# An antibody against a DUF2750 domain-containing protein

The antibody covers a mostly helical surface on a DUF2750 domain-containing protein from Bacteroidota. The surface draws on both ends of the target's sequence and mixes lysines and acidic residues with exposed aromatic and aliphatic side chains. Every structure and binding effect described here comes from computation, and nothing has been measured.

Target sequence: MNLKEKENIIKLEPFKRYQYFIKKIADFEELWTIVNENGDYAISEVDDHSLISFWTAEEFILSNLDKGWENYRPLKICLEDLENELFKIIASENYLVNVFPINGKSGFVVSLEEFRRDLNEELDKIQ

Starting antibody variable domains: VH: QVQLKESGPGLVAPSQSLSITCTVSGFSLTDTSANWIRQPPGKGLEWLGMIYSKGKTNYNSALKSRLSITKDNSKSQVFLKMNSLQTDDTARYYCARGSIHFIGSGGLEYWGQGTLVTVSA VL: DIQMTQTTSSLSASLGDRVTISCRASHDIENFLNWYQQKPDGTLKLLIYYAEFLDSGVPSRFSGSGSGTDYSLTISNLEQEDVATYFCQQGESKPLTFGGGTKLEIK

The two are predicted to dock like this:
């Protein structure tokens, strides 16, 4: 990944990182999450909500695998598997999506419905 | 170093087709988008369309019926084809690489020098 | 389509001046706004991307600002090499669209 891109993106506010995230994964058709050694998705608990976290590149995860996540590893997800498999899991478990948490701070938290709407709108712009 | 260079026909008769090749170096067409932009003499810039890293396209709807953008990643070439040319298609045609410093920003970081295409009987 | 308007088509200023070029979008473009310099020979160069980030090799006397629908490019300490036409361009949605340009001349 280009070093200047990384520097630019980490400076953005959460919603701006979310916009970048949607555009990037629609273009490159891949995203990243973290899993434990058994392959189970890492889920954060905040108040009464369970969150699954997503990033655009492994490098953002590796630089942010700090306290509480040391035993987790990055997992690449293609957009097809997100849409066909992971969305079903997120819906059945009633997870929220925590987009692009960095530097020990939360990402932009959206519902699955909002996430799917925004992603589909971006994908519809691609011919 | 990043470079883009357009190669086109110069002069085209009305109703004929335009074909322009953009040859790129210093980057891979699989890492970012390639875009086509034109500028009629003394006028502003008009985005024609783009081809994404994975080969999908997006065309300016005003021109979509006449445009085709393709690429050959192994030859580092992007191709513009435009059908049914008229005199108001006279312009300098540019290819440009999407910014890798902010993918999805729509920024066009590196431009070719452009090639003039004149549509005249 | 998102329309981009640069109401000032031509601007004259003196060496050393601070100039500001305005750009307005018909819709909120959420900082997906880029600025270009076109030299008299037709050569195009990206100056600013995402409203405020300076592209590599661009002098720090160039800066971008704005949000929503209203954006501006500022050139401080104007130099002779800054004689050019400046275009804004939105990157939020397709088609990508450009402002009409602002031609800067030194008087």
């Amino acid at each position: 990944m280009n070093l200047k891109e990384k520097e630019n993106i980490i400076k953005l506010e959460p919603f701006k990182r979310y916009q970048y995230f949607i555009k990037k994964i629609a273009d490159f058709e891949e995203l990243w999450t973290i899993v434990n050694e058994n392959g189970d998705y890492a889920i954060s608990e905040v108040d009464d909500h369970s969150l699954i976290s997503f990033w655009t590149a492994e490098e953002f995860i590796l630089s942010n695998l700090d306290k509480g996540w040391e035993n987790y590893r990055p997992l690449k997800i293609c957009l097809e598997d997100l849409e066909n498999e992971l969305f079903k899991i997120i819906a059945s478990e009633n997870y929220l999506v925590n987009v692009f948490p960095i530097n020990g701070k939360s990402g932009f938290v959206v519902s699955l419905e909002e996430f799917r709407r925004d992603l589909n709108e971006e994908l519809d712009k691609i011919q | 170093q990043v470079q883009l260079k357009e190669s086109g026909p110069g002069l085209v008769a009305p109703s004929q087709s335009l074909s322009i090749t953009c040859t790129v170096s210093g980057f891979s067409l699989t890492d970012t988008s390639a875009n086509w932009i034109r500028q009629p003499p003394g006028k502003g810039l008009e985005w024609l369309g783009m081809i994404y890293s994975k080969g999908k396209t997006n065309y300016n709807s005003a021109l979509k019926s006449r445009l085709s953008i393709t690429k050959d990643n192994s030859k580092s070439q992007v191709f513009l084809k435009m059908n049914s040319l008229q005199t108001d298609d006279t312009a300098r045609y540019y290819c440009a690489r999407g910014s890798i410093h902010f993918i999805g920003s729509g920024g066009l970081e590196y431009w070719g020098q452009g090639t003039l295409v004149t549509v005249s009987a | 389509d998102i329309q981009m308007t640069q109401t000032t088509s031509s601007l004259s200023a003196s060496l050393g001046d601070r100039v500001t070029i305005s750009c307005r979008a018909s819709h909120d473009i959420e900082n997906f706004l880029n600025w270009y310099q076109q030299k008299p020979d037709g050569t195009l160069k990206l100056l600013i991307y995402y409203a405020e980030f300076l592209d590599s090799g661009v002098p720090s006397r160039f800066s971008g600002s704005g949000s929503g629908t209203d954006y501006s490019l500022t050139i401080s300490n104007l130099e002779q090499e800054d004689v050019a036409t400046y275009f804004c361009q939105q990157g939020e949605s397709k088609p990508l669209t450009f402002g009409g340009g602002t031609k800067l001349e030194i008087k």

Numbering runs sequentially along each chain and follows no antibody scheme. Each mutant is built on and compared with the reference, meaning the best design so far.

## The rim formed by CDR-H3 and the light chain

The first edit is heavy-chain p.Gly104Ser, in CDR-H3, where the glycine only grazes the target's Lys23. The result is a large predicted loss. No reliable bound arrangement emerges, so contacts cannot explain it. Glycine allows backbone shapes that other residues resist, which may matter in the loop as it currently stands.

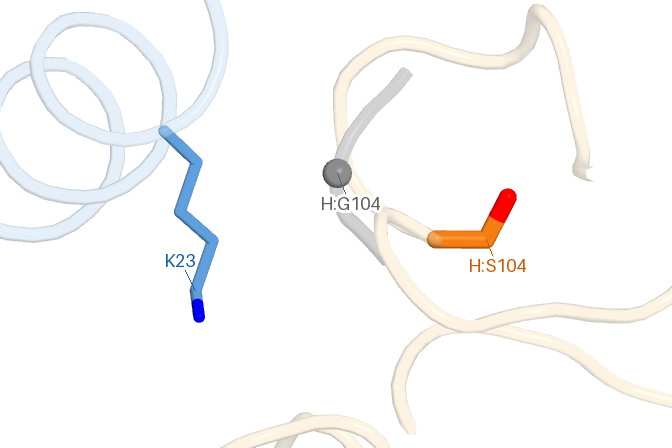
Heavy-chain p.Gly104Ser is overlaid on the reference near target Lys23, with the old side chain gray, the new one orange and target residues blue. In every panel, a dashed line is a polar contact in that particular model; the discussion ignores those that don't recur across predictions.

Light-chain p.Phe32Trp enlarges a CDR-L1 ring that rests against the target's Gln19 and Lys23. Predicted affinity is much lower. The mutant's placement on the target is uncertain, though one plausible reading is that the larger indole fits poorly against this helix.

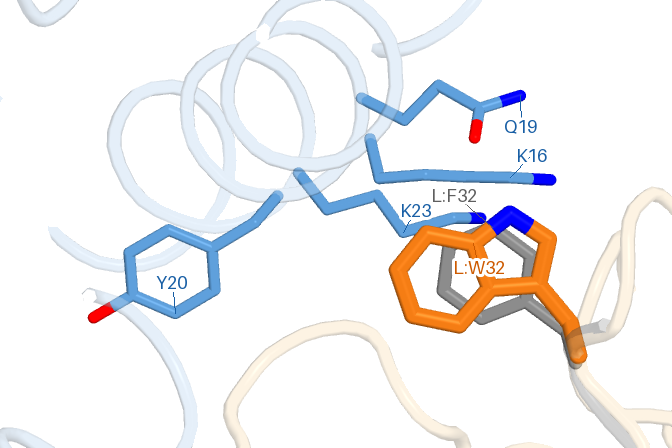
Light-chain p.Phe32Trp is overlaid on the reference beside target Lys16, Gln19, Tyr20 and Lys23.

Next door, light-chain p.Asn31Glu replaces a residue with no lasting target contact. The edit is predicted to be harmless but brings no gain, so the starting design remains the reference. The glutamate does form a salt bridge with the target's Lys16. At an exposed edge, such a pair may barely repay the cost of displacing water.

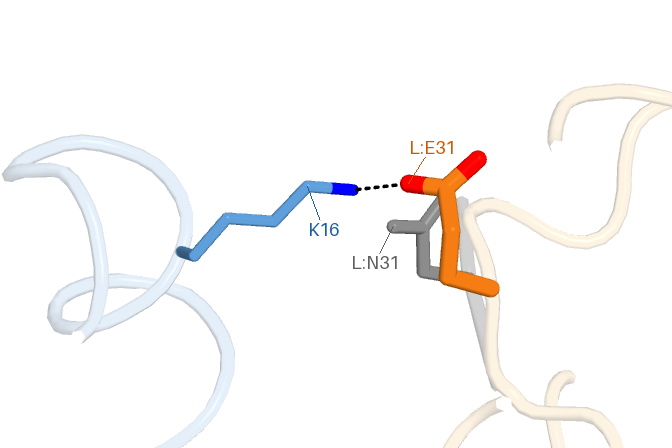
Light-chain p.Asn31Glu is shown with target Lys16.

Another mutant combines heavy-chain p.Thr30Val + light-chain p.Tyr49Asn + light-chain p.Tyr50Ile. The threonine, in CDR-H1, brushes the target's Phe28. Framework Tyr49 packs against and hydrogen-bonds to target Asn8, while Tyr50, in CDR-L2, covers target Leu12. The combination is expected to hurt badly, and it yields no dependable model of the complex. Removing neighboring rings may strip away useful packing, but no single edit can be blamed.

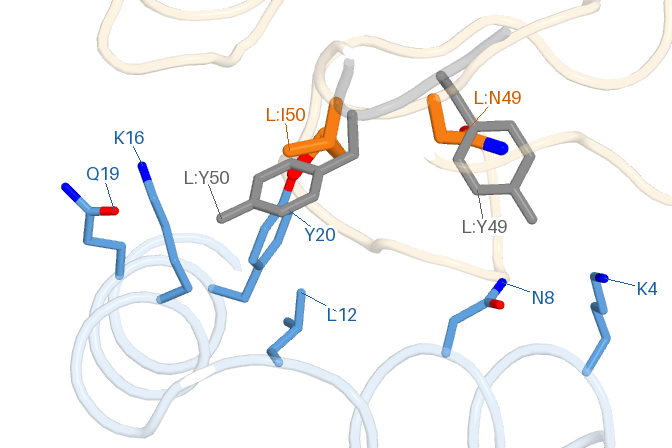
Light-chain p.Tyr49Asn + p.Tyr50Ile is shown with nearby target residues including Asn8, Leu12 and Tyr20.

## The center of CDR-H3

Heavy-chain p.Ile103Pro changes a residue that lies against the target's Glu5, Lys24 and Phe28 and makes a backbone hydrogen bond to Glu5. Predicted affinity is much higher, and this mutant becomes the reference.

The proline packs against target Glu5, Tyr20 and Lys24, and heavy-chain Lys56 gains contact with target Gln127. Proline has no backbone NH to donate, and the bond to Glu5 disappears. Its ring restricts the backbone, however, so it probably holds the loop in a suitable shape while still offering a compact nonpolar surface.

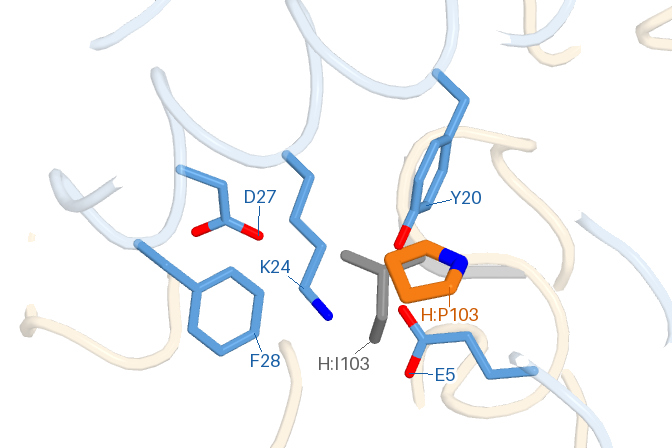
Heavy-chain p.Ile103Pro is shown among target Glu5, Tyr20, Lys24, Asp27 and Phe28.

Heavy-chain p.His101Arg alters a residue that leans on the target's Lys4 and hydrogen-bonds through its backbone to target Asn8. This edit is predicted to be harmful. Arginine keeps both interactions, although a salt bridge in the reference between light-chain Glu30 and target Lys16 is lost. The local contacts offer no explanation.

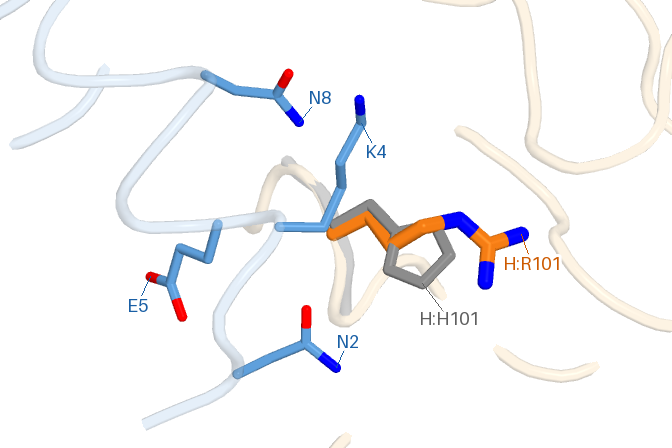
Heavy-chain p.His101Arg is shown near target Asn2, Lys4, Glu5 and Asn8.

The same histidine changes in heavy-chain p.His101Ala + heavy-chain p.Gly104Ser + light-chain p.Lys94Arg. Beforehand, the histidine contacts target Lys4 and Asn8, the glycine skims target Lys23, and the CDR-L3 lysine has no stable partner on the target. Together they give a predicted gain, and all three edits are carried forward.

Alanine preserves the histidine's contacts, and serine packs against target Lys23. The arginine forms a salt bridge with target Asp27 and lies against Ile126, while heavy-chain Tyr52 and Lys56 lose contact with that isoleucine. Heavy-chain Asn58 gains a hydrogen bond to its backbone, and heavy-chain Lys54 pairs with target Glu30.

Arginine's reach is an appealing explanation, but the edits are not separated. Notice also that the serine, a large predicted loss on its own in the starting design, is accommodated here. Its effect seems to depend on context, perhaps on the proline now beside it.

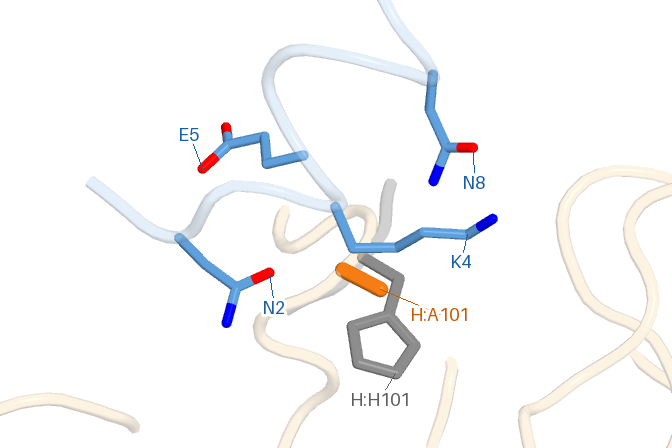
Heavy-chain p.His101Ala is shown near target Asn2, Lys4, Glu5 and Asn8.

## CDR-L3 and the charged patch

Light-chain p.Glu92Asp shortens an acidic residue in CDR-L3. In the reference, the glutamate forms salt bridges with the target's Lys23 and Lys125, packs against Lys125 and hydrogen-bonds through its backbone to Lys23. It also sits near the like-charged target Glu122. The edit is expected to help and joins the reference.

Aspartate keeps all these relationships. Nearby, heavy-chain Ser104 gains packing and a hydrogen bond with target Asp27, and light-chain Glu30 trades a hydrogen bond to target Gln19 for a salt bridge with Lys125. The shorter side chain may let the surrounding loops settle more closely while retaining the charge.

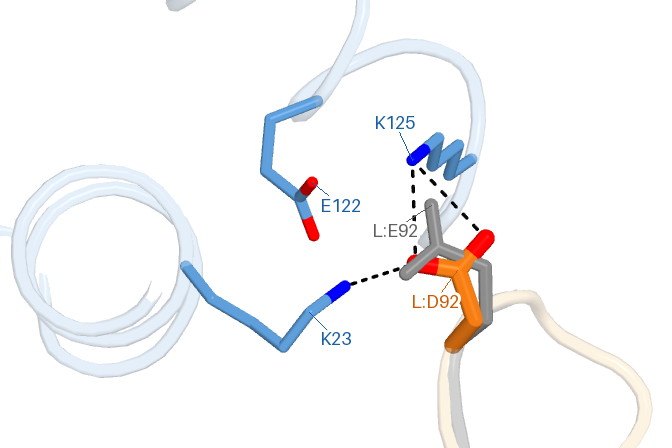
Light-chain p.Glu92Asp is shown with target Lys23, Glu122 and Lys125.

Light-chain p.Asp92Met puts a neutral side chain in place of the aspartate that pairs with target Lys23 and Lys125. A large predicted loss follows. Methionine retains only the backbone hydrogen bond to Lys23, and heavy-chain Tyr52 and Ser104 both lose their hydrogen bonds to target Asp27. The negative charge between the lysines appears to be worth more than any relief from repulsion by target Glu122.

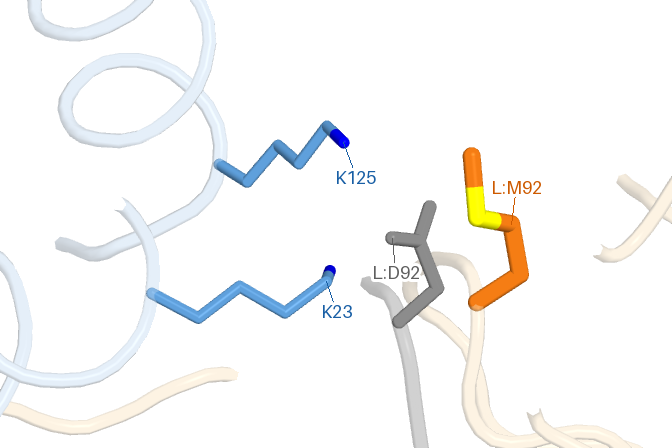
Light-chain p.Asp92Met is shown with target Lys23 and Lys125.

Now consider heavy-chain p.Ser104Asp + light-chain p.Tyr49Asn + light-chain p.Gly91Glu. The serine touches target Lys23 and hydrogen-bonds to Asp27, the tyrosine engages target Asn8, and the CDR-L3 glycine makes only glancing contact with Lys23. Predicted affinity is about the same, and the reference stays.

The antibody shifts on the target. The new aspartate and asparagine make only faint contacts, while the glutamate forms a salt bridge with target Lys24 but comes close to the like-charged Asp27. Heavy-chain Tyr52 lets go of Asp27, and heavy-chain Phe102 picks up target Met1 and Lys24. Gains and losses may cancel in this altered arrangement.

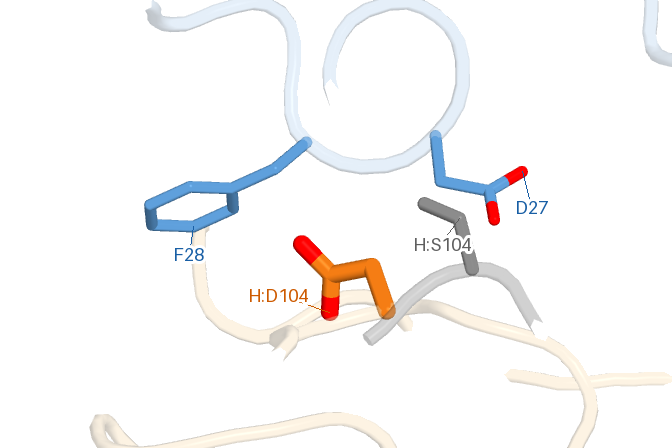
Heavy-chain p.Ser104Asp is shown near target Asp27 and Phe28, with the reference overlaid on the mutant.

## The light-chain aromatics and neighboring loops

In heavy-chain p.Ala101Leu + light-chain p.Phe32Gln + light-chain p.Tyr50Trp, the original residues contact target Lys4 and Asn8, Lys23, and Leu12, respectively. Predicted affinity is far lower, and no trustworthy bound structure is obtained. Losing one ring or enlarging another could disturb the fit, but the cause is unresolved.

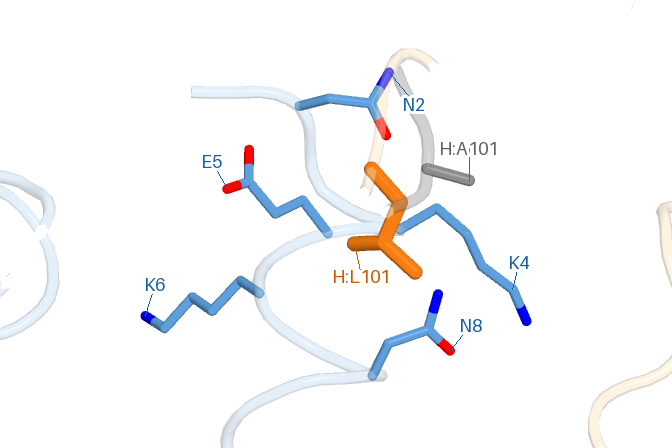
Heavy-chain p.Ala101Leu is overlaid on the reference near target Asn2, Lys4, Glu5, Lys6 and Asn8.

The next mutant is heavy-chain p.Pro103Tyr + light-chain p.Phe32Tyr + light-chain p.Asp92Glu. In this reference, the proline nestles against target Glu5, Lys24 and Phe28, the phenylalanine rests on Lys23, and the aspartate bridges Lys23 and Lys125. The set is predicted to be very harmful.

The antibody moves. Heavy-chain Tyr103 packs against target Lys24, Asp27 and Phe28 and hydrogen-bonds to Asp27, while light-chain Tyr32 hydrogen-bonds to target Gln19. Light-chain Glu92, however, hardly reaches Lys23, and heavy-chain Tyr52 and Ser104 lose their bonds to Asp27. Glutamate made the lysine salt bridges in earlier designs, so their loss probably reflects the overall displacement.

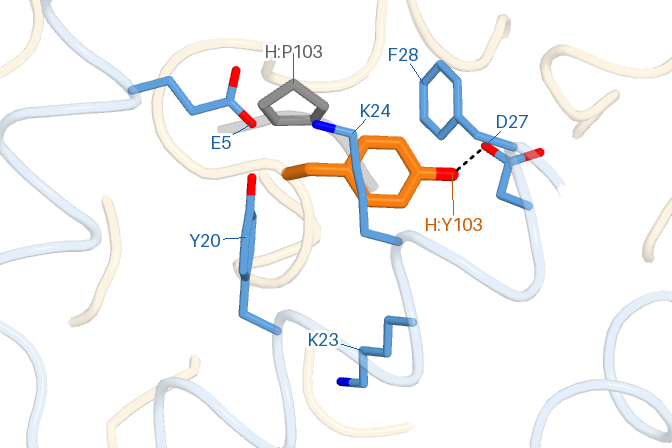
Heavy-chain p.Pro103Tyr is shown among target Glu5, Tyr20, Lys23, Lys24, Asp27 and Phe28.

Light-chain p.Tyr50Asp replaces the ring covering target Leu12. The edit is expected to hurt. Aspartate finds no steady partner, and neighboring light-chain Tyr49 loses its hydrogen bond to target Asn8. A short, charged side chain is probably a poor substitute for a ring against leucine.

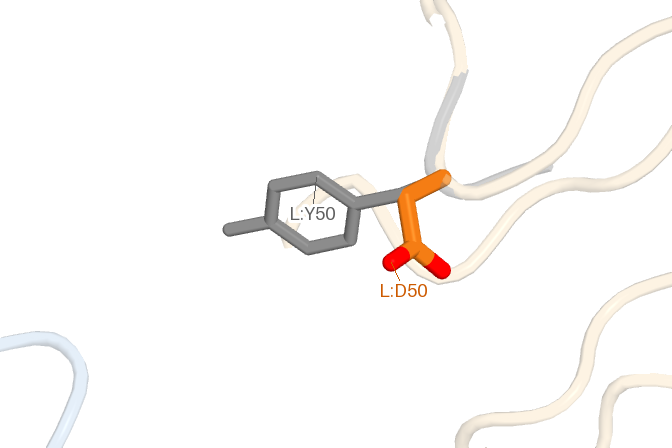
Light-chain p.Tyr50Asp is shown with the reference overlaid on the mutant and no target residue near enough to draw.

Light-chain p.Tyr49Asn + p.Asp92Trp + p.Arg94Val changes the tyrosine on target Asn8 and the aspartate between target Lys23 and Lys125. It also replaces the arginine that pairs with target Asp27, touches Ile126 and makes a backbone hydrogen bond with Lys125. The outcome is a predicted loss.

Tryptophan packs against target Gln19 and Lys23 and keeps the backbone bond to Lys23, but asparagine has no stable contact and valine merely brushes Lys125. The added packing seems not to replace the missing salt bridges, although each edit's share is unknown.

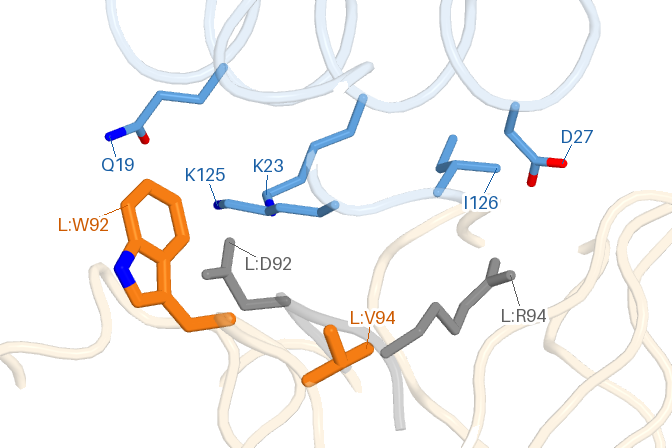
Light-chain p.Asp92Trp + p.Arg94Val is shown with target Gln19, Lys23, Asp27, Lys125 and Ile126.

Heavy-chain p.Ala101Lys lengthens the residue that touches target Lys4 and bonds through its backbone to Asn8. Predicted affinity is essentially unchanged, and alanine stays. Lysine makes the same contacts, suggesting that this position works largely through its backbone. Neither length nor positive charge alone, then, readily explains the earlier result with arginine.

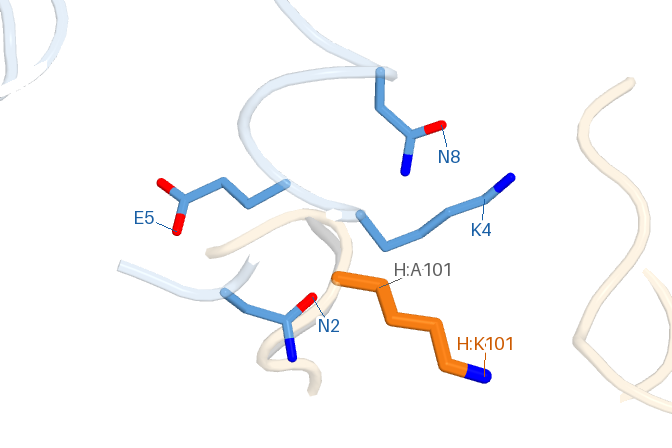
Heavy-chain p.Ala101Lys is shown near target Asn2, Lys4, Glu5 and Asn8.

## The whole interface

The best design carries heavy-chain p.His101Ala + p.Ile103Pro + p.Gly104Ser and light-chain p.Glu92Asp + p.Lys94Arg. Its predicted affinity is much higher than that of the start, and its interface is modelled with confidence.

Final antibody sequences: VH: QVQLKESGPGLVAPSQSLSITCTVSGFSLTDTSANWIRQPPGKGLEWLGMIYSKGKTNYNSALKSRLSITKDNSKSQVFLKMNSLQTDDTARYYCARGSIAFPSSGGLEYWGQGTLVTVSA VL: DIQMTQTTSSLSASLGDRVTISCRASHDIENFLNWYQQKPDGTLKLLIYYAEFLDSGVPSRFSGSGSGTDYSLTISNLEQEDVATYFCQQGDSRPLTFGGGTKLEIK

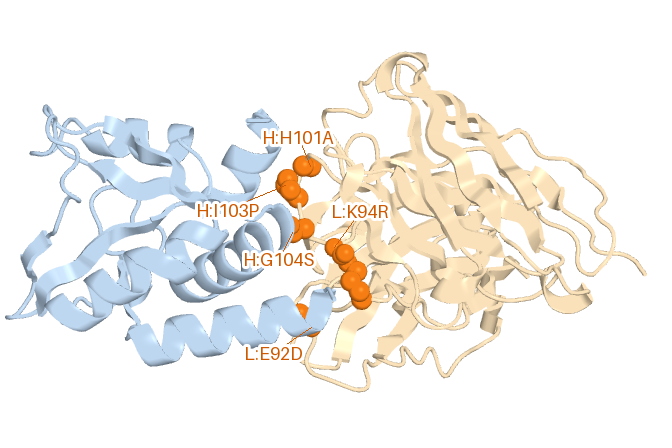
The final complex is shown with the target pale blue, the antibody pale orange and side chains that differ from the start as orange spheres.

On the target's helical face, the predictions favor compact nonpolar and aromatic packing. Heavy-chain Pro103 suits target Glu5, Lys24 and Phe28, beside the unedited heavy-chain Phe102 on target Ile9, Leu12 and Tyr20. They also favor keeping light-chain Tyr50 on target Leu12 and light-chain Phe32 on target Lys23. Heavy-chain position 101 supplies a backbone bond to target Asn8, and either alanine or lysine serves.

At the charged patch, the predictions favor a short acid at light-chain position 92, between target Lys23 and Lys125. In the best design, target Asp27 is met by light-chain Arg94 and heavy-chain Tyr52 and Ser104, though the arginine's value is never isolated and the serine's depends on context.

The predictions argue against losing the charge at light-chain 92, putting tryptophan at light-chain 32 or aspartate at light-chain 50, and placing arginine at heavy-chain 101. They favor preserving the fit of these central contacts over adding a salt bridge at the edge.